The target is the mitochondrial APOPT family protein CG14806 from Calyptratae.

Target sequence: MFLMRNGTFRSKNLLRLYSIKEAQKVESYNEKPNPELIKQDYIGPPDKDSNIRPYVRCIPDNETPLAQILRLKRIEVETWNQNFWSKHNKRFYEEKEDFMKLHHQAGSTDISADEMSVFYKHFLDKNRKLHALYNLSCVPVFDD

Starting minibinder sequence: MKEKIIKYLRKQDSQTIIRVLLMIIMDNGGEFGLSESETKEIVEAMKDRLSDETYDLVLSIFD

Folding the sequences together gives this model.
């Protein structure tokens, strides 16, 4: 089950229960543990590129074939999500730097909040369809 | 590269297809070395694997 970034799931009780149980069983780490050696799931600090806290998922003993498929799929999607936001954030900062560079090339030394808001609006508008598609990619695995 | 990606995607579920298409679109000719037209061809090859709504949304990115 994937949590949507902006909370688009319909059942609040299911999401709340899932989040509570996940938090109670998940320990924090500063150095990534070996997934083969841990007995429970761990969560790390926000990744510097994606700003998303990574999970390290334990491998249960006597895991059923279905549980294994679900665990591996969860890891695949978590990895993809890290990579997506890392790349999206890099694009944001690169375009922001280019915008500020063009401003300096035009002879301006200061960039006002109003001028920066033009950049932010343009970036959001340009990426509107990409974000809509991202939200579709986050639909729960079994919602077909 | 295009054909290799299409073969890979045809083996995947629709959610995985969407996620890979997102990464290819964001790459914009970098890691994959795909032109915009090659990327659009990959999307069009996935028409039968996506809902009509999802397919139209993906295509609209190229407008």
């Amino acid at each position: 089950m994937f949590l949507m970034r902006n909370g688009t799931f319909r059942s609040k009780n299911l999401l709340r229960l899932y989040s509570i149980k996940e938090a109670q069983k998940v320990e924090s780490y500063n150095e990534k543990p070996n997934p083969e050696l841990i007995k429970q799931d761990y969560i790390g600090p926000p990744d510097k590129d994606s700003n998303i806290r990574p999970y390290v998922r334990c491998i249960p003993d006597n895991e059923t074939p279905l549980a294994q498929i679900l665990r591996l799929k969860r890891i695949e999607v978590e990895t993809w999500n890290q990579n997506f936001w890392s790349k999206h954030n890099k694009r944001f900062y690169e375009e922001k730097e280019d915008f500020m560079k063009l401003h300096h090339q035009a002879g301006s030394t200061d960039i006002s909040a109003d001028e920066m808001s033009v950049f932010y609006k343009h970036f959001l508008d340009k990426n509107r369809k990409l974000h809509a598609l991202y939200n579709l990619s986050c639909v729960p695995v079994f919602d077909d | 590269m295009k054909e290799k990606i299409i073969k890979y995607l045809r083996k995947q579920d629709s959610q995985t297809i969407i996620r890979v298409l997102l990464m290819i679109i964001m790459d914009n000719g970098g890691e994959f070395g795909l032109s915009e037209s090659e990327t659009k061809e990959i999307v069009e090859a996935m028409k039968d694997r996506l809902s009509d709504e999802t397919y139209d949304l993906v295509l609209s990115i190229f407008d």

All structures and outcomes described here are computed predictions, not measurements, and real binding may differ.

## Design 1: M26→W/D63→Q

In the starting binder, M26 on helix 2 rests against target F84, K87, H88 and L130, while the terminal D63 has no lasting partner on the target. Incorporating M26→W/D63→Q is predicted to reduce affinity sharply. The model can no longer place the binder reliably. A rigid indole may not fit where flexible methionine does, although the two substitutions are not tested separately. The starting binder remains the parent sequence, on which the next design is built.

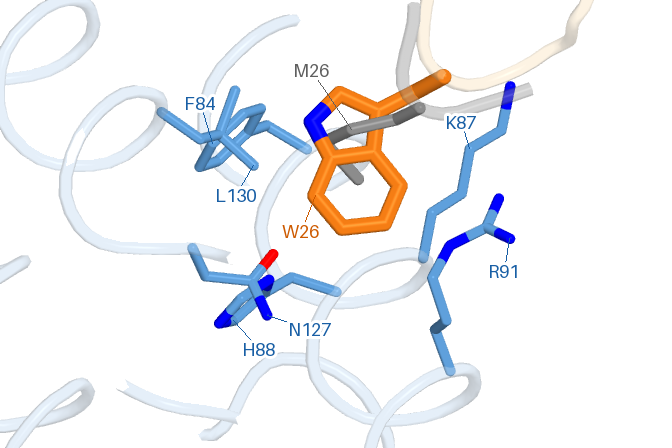
Binder M26→W is shown with the old side chain in gray, the new one in orange, and target F84, K87, H88, R91 and L130 in blue. Here and below, any dashes link polar atoms that lie close in one sampled model; the text counts only contacts that most of the models share.

## Design 2: R19→K/S60→N

Binder R19, on helix 2, lies against target W80 and hydrogen-bonds to the backbone of target S137. Binder S60, on helix 4, makes a backbone hydrogen bond to target K129. For R19→K/S60→N, the model expects binding to fall steeply. No dependable complex emerges, and the pair is discarded. Lysine keeps the charge but lacks arginine's flat guanidinium group, which may matter here, though S60→N could also be responsible.

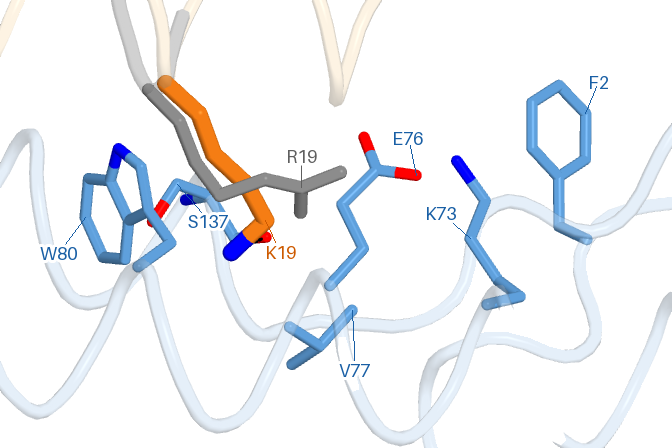
Binder R19→K is shown with target K73, E76, V77, W80 and S137.

## Design 3: E38→D/T39→V

Binder E38 and T39 sit on helix 3 and make no persistent contact with the target. The binder bearing E38→D/T39→V outperforms the parent sequence in the prediction. Neither new residue engages the target, so contacts do not explain the gain. Both substitutions are carried forward.

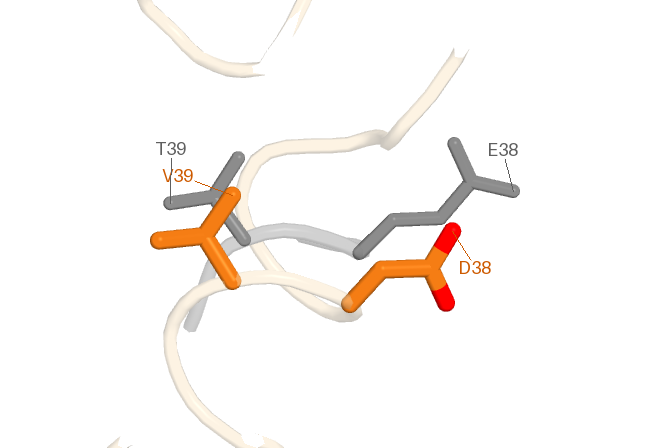
Binder E38→D/T39→V is shown, with no target residue near enough to draw.

## Design 4: M23→Y

Binder M23, on helix 2, nestles against target W80, F84 and K87. Incorporating M23→Y is expected to reduce affinity greatly. The binding mode becomes uncertain, and this time a single substitution is responsible. The site probably favors a pliable, nonpolar chain that molds to the target's aromatic rings over a stiff ring with a polar tip. Methionine stays.

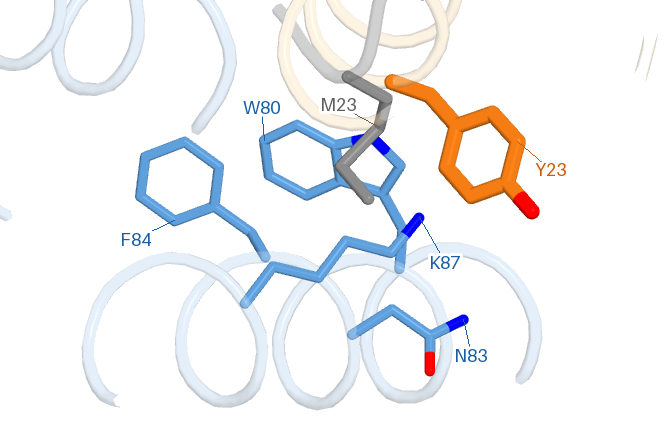
Binder M23→Y is shown beside target W80, N83, F84 and K87.

## Design 5: E44→R

Binder E44 is another helix 3 residue without a stable target partner. For E44→R, the model expects binding to rise. The arginine also stays clear of the target. Reversing the charge might improve the binder's overall electrostatics, but no direct contact accounts for the result. R44 joins the parent sequence.

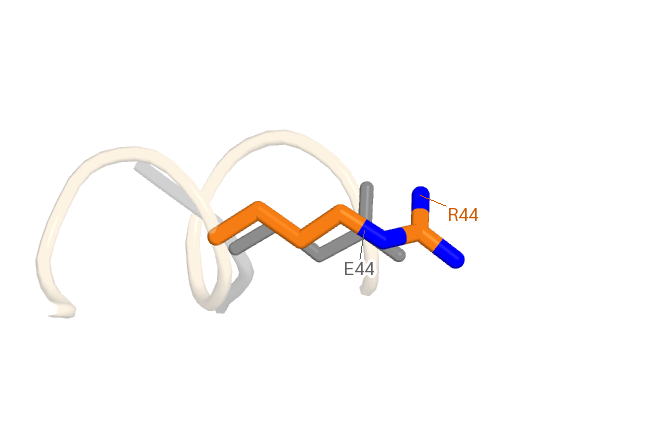
Binder E44→R is shown, with no target residue within drawing range.

## Design 6: I18→V/I61→M

Binder I18, on helix 2, touches target L133, L136 and S137, and binder I61, on helix 4, leans on target K129. The binder bearing I18→V/I61→M is predicted to underperform the parent sequence. V18 keeps target L133 and S137 but loses L136, while M61 reaches target L130 as well as K129. The shorter valine may give up more hydrophobic packing than methionine adds. Both isoleucines are retained.

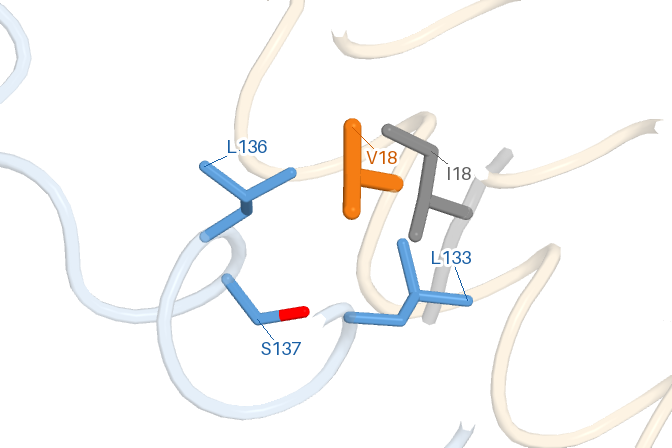
Binder I18→V is shown with target L133, L136 and S137.

## Design 7: M23→Q/I61→G

In the current parent sequence, M23 meets target W80, N83, F84 and K87, and I61 meets target K129. Incorporating M23→Q/I61→G is predicted to reduce affinity severely. With no reliable complex to inspect, the reason must be inferred: glutamine brings a polar amide to an aromatic patch, and glycine removes a side chain and may loosen helix 4. Neither is kept.

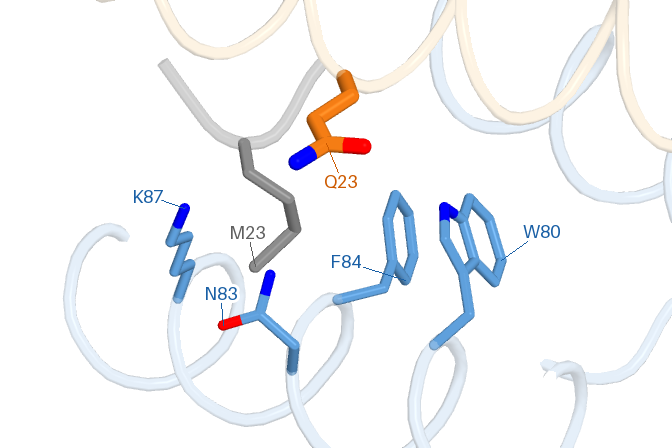
Binder M23→Q is shown with target W80, N83, F84 and K87.

## Design 8: T16→Q/M23→Y

On binder helix 2, T16 hydrogen-bonds to target K73, and M23 covers the patch around target W80 and F84. For T16→Q/M23→Y, the model expects binding to fall sharply. The binder finds no well-defined position, and the design is dropped. Because M23→Y alone already causes a large predicted loss, little can be learned about T16→Q.

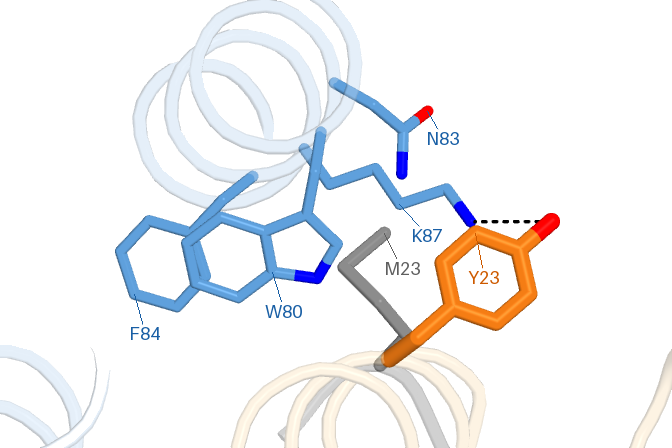
Binder M23→Y is shown near target W80, N83, F84 and K87.

## Design 9: R19→I/E53→A

Binder R19 contacts target V77, W80 and the S137 backbone, while lying near the like charge of target K73. Binder E53, on helix 4, only grazes target L136. The binder bearing R19→I/E53→A falls far short of the parent sequence in the prediction. Its placement is unresolved, and it is set aside. Isoleucine would relieve any charge repulsion, but losing arginine's reach and hydrogen bonding plausibly costs more. A contribution from E53→A cannot be excluded.

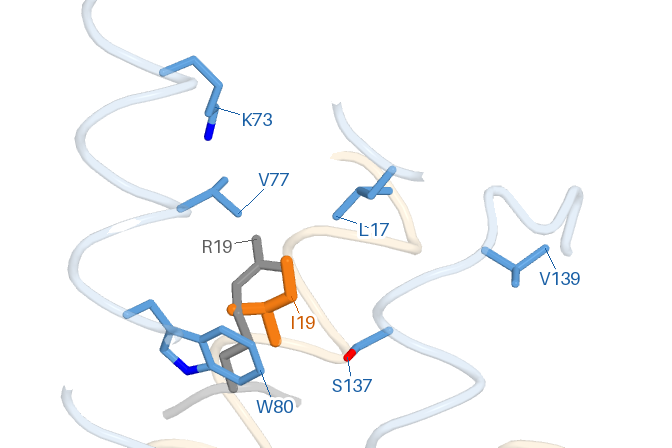
Binder R19→I is shown with target K73, V77, W80, S137 and V139.

## Design 10: M23→Y/E31→D

Binder M23 sits against target W80, N83, F84 and K87, and the binder's loop residue E31 brushes that same lysine. Incorporating M23→Y/E31→D is expected to reduce affinity greatly. Again no trustworthy complex forms. Shortening the acidic side chain evidently does not offset the tyrosine, and the parent sequence stands.

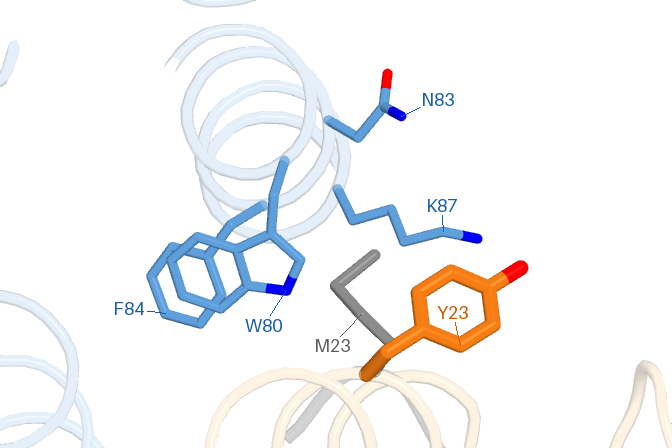
Binder M23→Y is shown alongside target W80, N83, F84 and K87.

## Design 11: D13→T/L22→M

Binder D13, in a loop, forms a salt bridge with target K73. Binder L22, on helix 2, is tucked among target W80, F84, L130, L133 and Y134. For D13→T/L22→M, the model expects binding to fall steeply. It cannot settle on a bound arrangement, and the pair is rejected. Threonine lacks the charge for a salt bridge, and unbranched methionine may fill the hydrophobic pocket less snugly. Either could explain the loss.

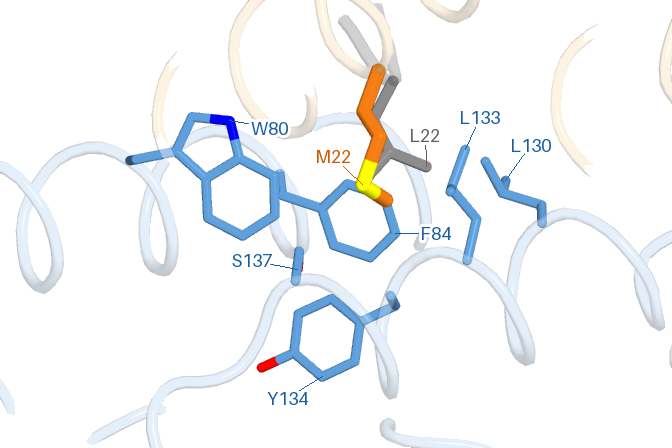
Binder L22→M is shown among target W80, F84, L130, L133 and Y134.

## Design 12: E53→D/S60→T

On binder helix 4, E53 skims target L136, and S60 lies against target K129 with a backbone hydrogen bond. The binder bearing E53→D/S60→T is predicted to perform like the parent sequence. D53 loses its faint contact, T60 keeps the backbone bond and adds a side-chain hydrogen bond to target K129, and binder I61 now reaches target L130. A bond at the interface edge may be worth little because water competes for it. Neither substitution is adopted.

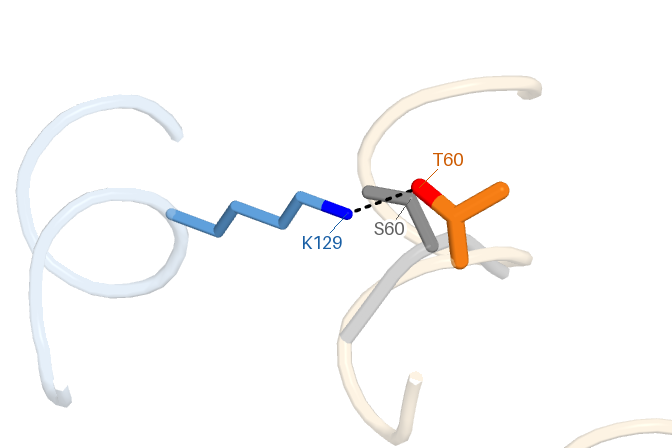
Binder S60→T is shown with target K129.

## Design 13: L9→A/M46→F

Binder L9, on helix 1, and M46, on helix 3, have no sustained contact with the target. Incorporating L9→A/M46→F is predicted to boost affinity. The new residues also lie off the interface, but binder S14 now rests against target D144 and hydrogen-bonds to it through both backbone and side chain. Repacking within the binder may shift how helix 2 is presented. Both substitutions enter the parent sequence.

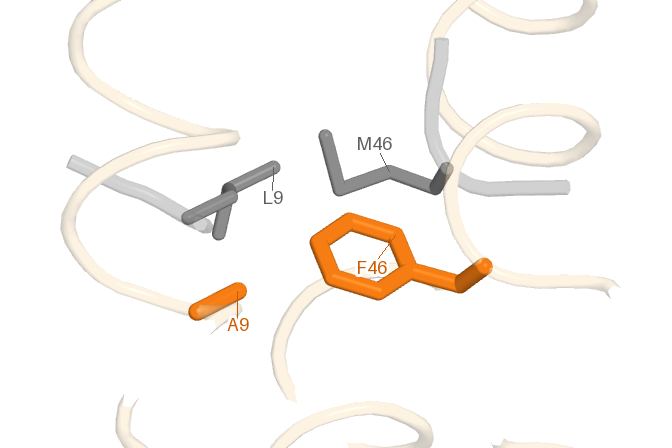
Binder L9→A/M46→F is shown, with no target residue close enough to include.

## Design 14: S14→K

Binder S14, at the start of helix 2, holds those hydrogen bonds to target D144. For S14→K, the model expects binding to hold. Lysine forms a salt bridge with target D144, while binder Q15 loses its packing against target V139 and binder M23 parts from target N83. The gains and losses appear to cancel, and serine is retained.

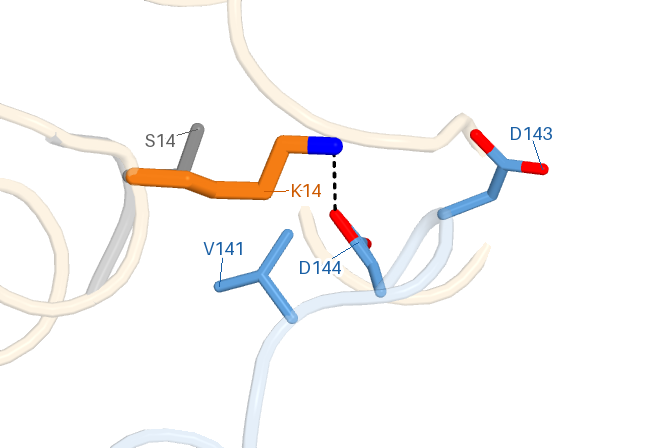
Binder S14→K is shown with target V141, D143 and D144.

## Design 15: S14→K/N28→V

Binder S14 engages target D144, whereas the binder's loop residue N28 has no regular target partner. The binder bearing S14→K/N28→V performs much like the parent sequence in the prediction. Here K14 merely brushes target V141, and V28 stays off the interface. Since the link to target D144 disappears at no evident cost, it is probably dispensable. The parent sequence is unchanged.

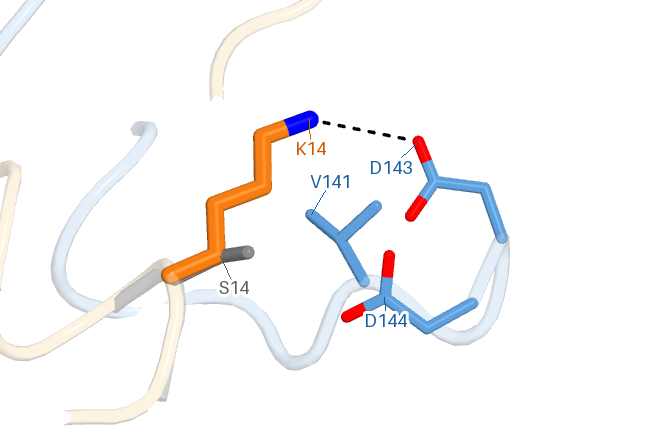
Binder S14→K is shown near target V141, D143 and D144.

## Design 16: F32→Y/V58→A

Binder F32 lies in a loop without a consistent target contact, and V58, on helix 4, presses against target L133. Incorporating F32→Y/V58→A is expected to boost affinity. Y32 lightly touches target K87, and A58 keeps only a faint contact with target L133. Meanwhile binder E53 settles against target L136, and binder M23 leaves target N83. The smaller, helix-favoring alanine may let helix 4 seat differently, but neither substitution can be credited alone. Both are carried forward.

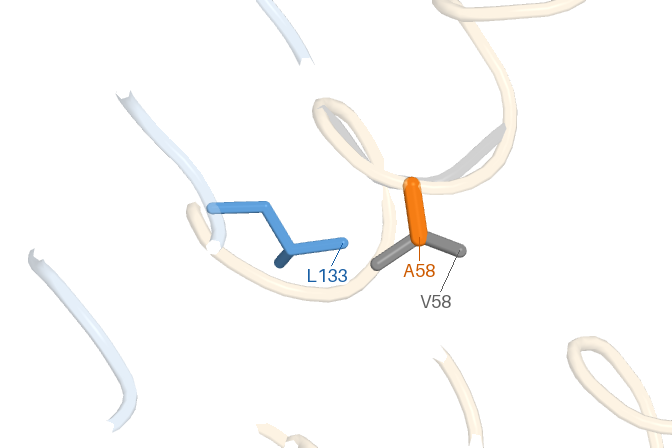
Binder V58→A is shown with target L133.

## Design 17: M23→F/T54→V

Binder M23 contacts target W80, F84 and K87, and binder T54, on helix 4, contacts target L136. For M23→F/T54→V, the model expects binding to fall. F23 keeps methionine's partners and adds target N83, while V54 still meets target L136, so the loss is not one of missing contacts. A rigid ring may fit less comfortably than methionine, even without tyrosine's hydroxyl, though T54→V may share the cost. Neither is kept.

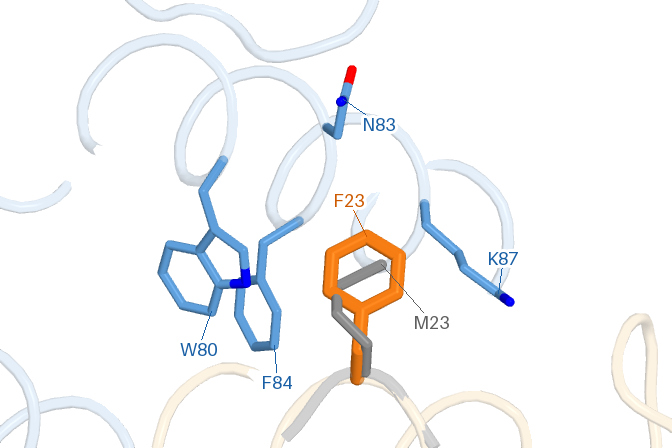
Binder M23→F is shown with target W80, N83, F84 and K87.

## Design 18: R19→L/M26→Y

Binder R19 lies on target W80 and makes a backbone hydrogen bond to it, while binder M26 spans target F84, K87, H88, R91 and L130. The binder bearing R19→L/M26→Y is predicted to underperform the parent sequence by a wide margin. L19 touches target W80, Y134 and S137 but loses the hydrogen bond. Y26 hydrogen-bonds to target H88 but gives up target F84.

Elsewhere, binder Y8 picks up target E76 and W80, binder D13 loses its salt bridge to target K73, and binder L22 separates from target W80. The binder seems to shift, trading central contacts for less useful ones, and the pair is rejected.

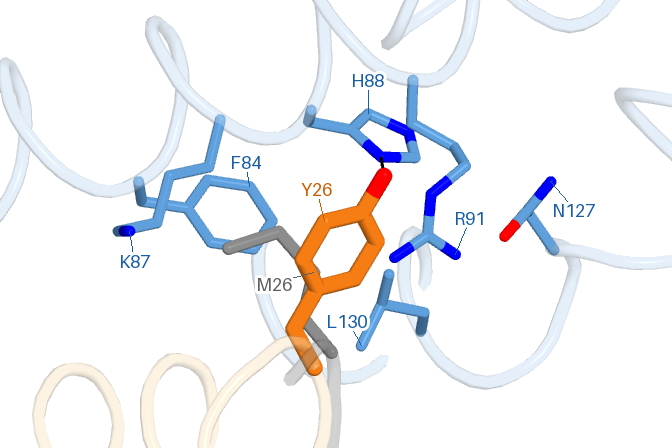
Binder M26→Y is shown with target F84, K87, H88, R91 and L130.

## What the predictions favor

The best binder overall is design 16, which is predicted to be far better than the start and carries L9→A/F32→Y/E38→D/T39→V/E44→R/M46→F/V58→A.

Final sequence: MKEKIIKYARKQDSQTIIRVLLMIIMDNGGEYGLSESDVKEIVRAFKDRLSDETYDLALSIFD

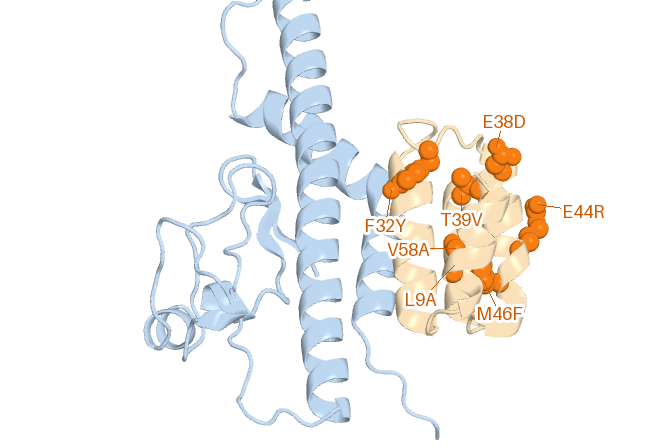
The final complex is shown with the target in pale blue, the binder in pale orange, and side chains that differ from the start as orange spheres.

The predictions favor a binder whose helix 2 presents a closely fitted, nonaromatic hydrophobic face. Binder L22 occupies the pocket of target W80, F84, L130, L133 and Y134, with I18 beside it on target L133. Flexible methionines at binder positions 23 and 26 cover the surface around target F84 and K87, and arginine at position 19 lies along target W80.

Polar side chains border this face: an acidic D13 and a hydroxyl-bearing T16 for target K73, Q15 for the backbone of target S137 and V139, and an acidic E31 for target K87. Helix 4 supplies further packing, with E53 and T54 on target L136, the nonpolar L57 on target K129, A132 and L133, and S60 and I61 on target K129.

The clearest thing to avoid is tyrosine at binder position 23. Every design that replaces I18, R19, L22, M23 or M26 fares worse, even with conservative substitutions, although most also carry a second change. Extra polar bonds from binder positions 14 and 60 bring no net predicted benefit. The predictions favor preserving the helix 2 face and seeking gains in the residues behind and around it.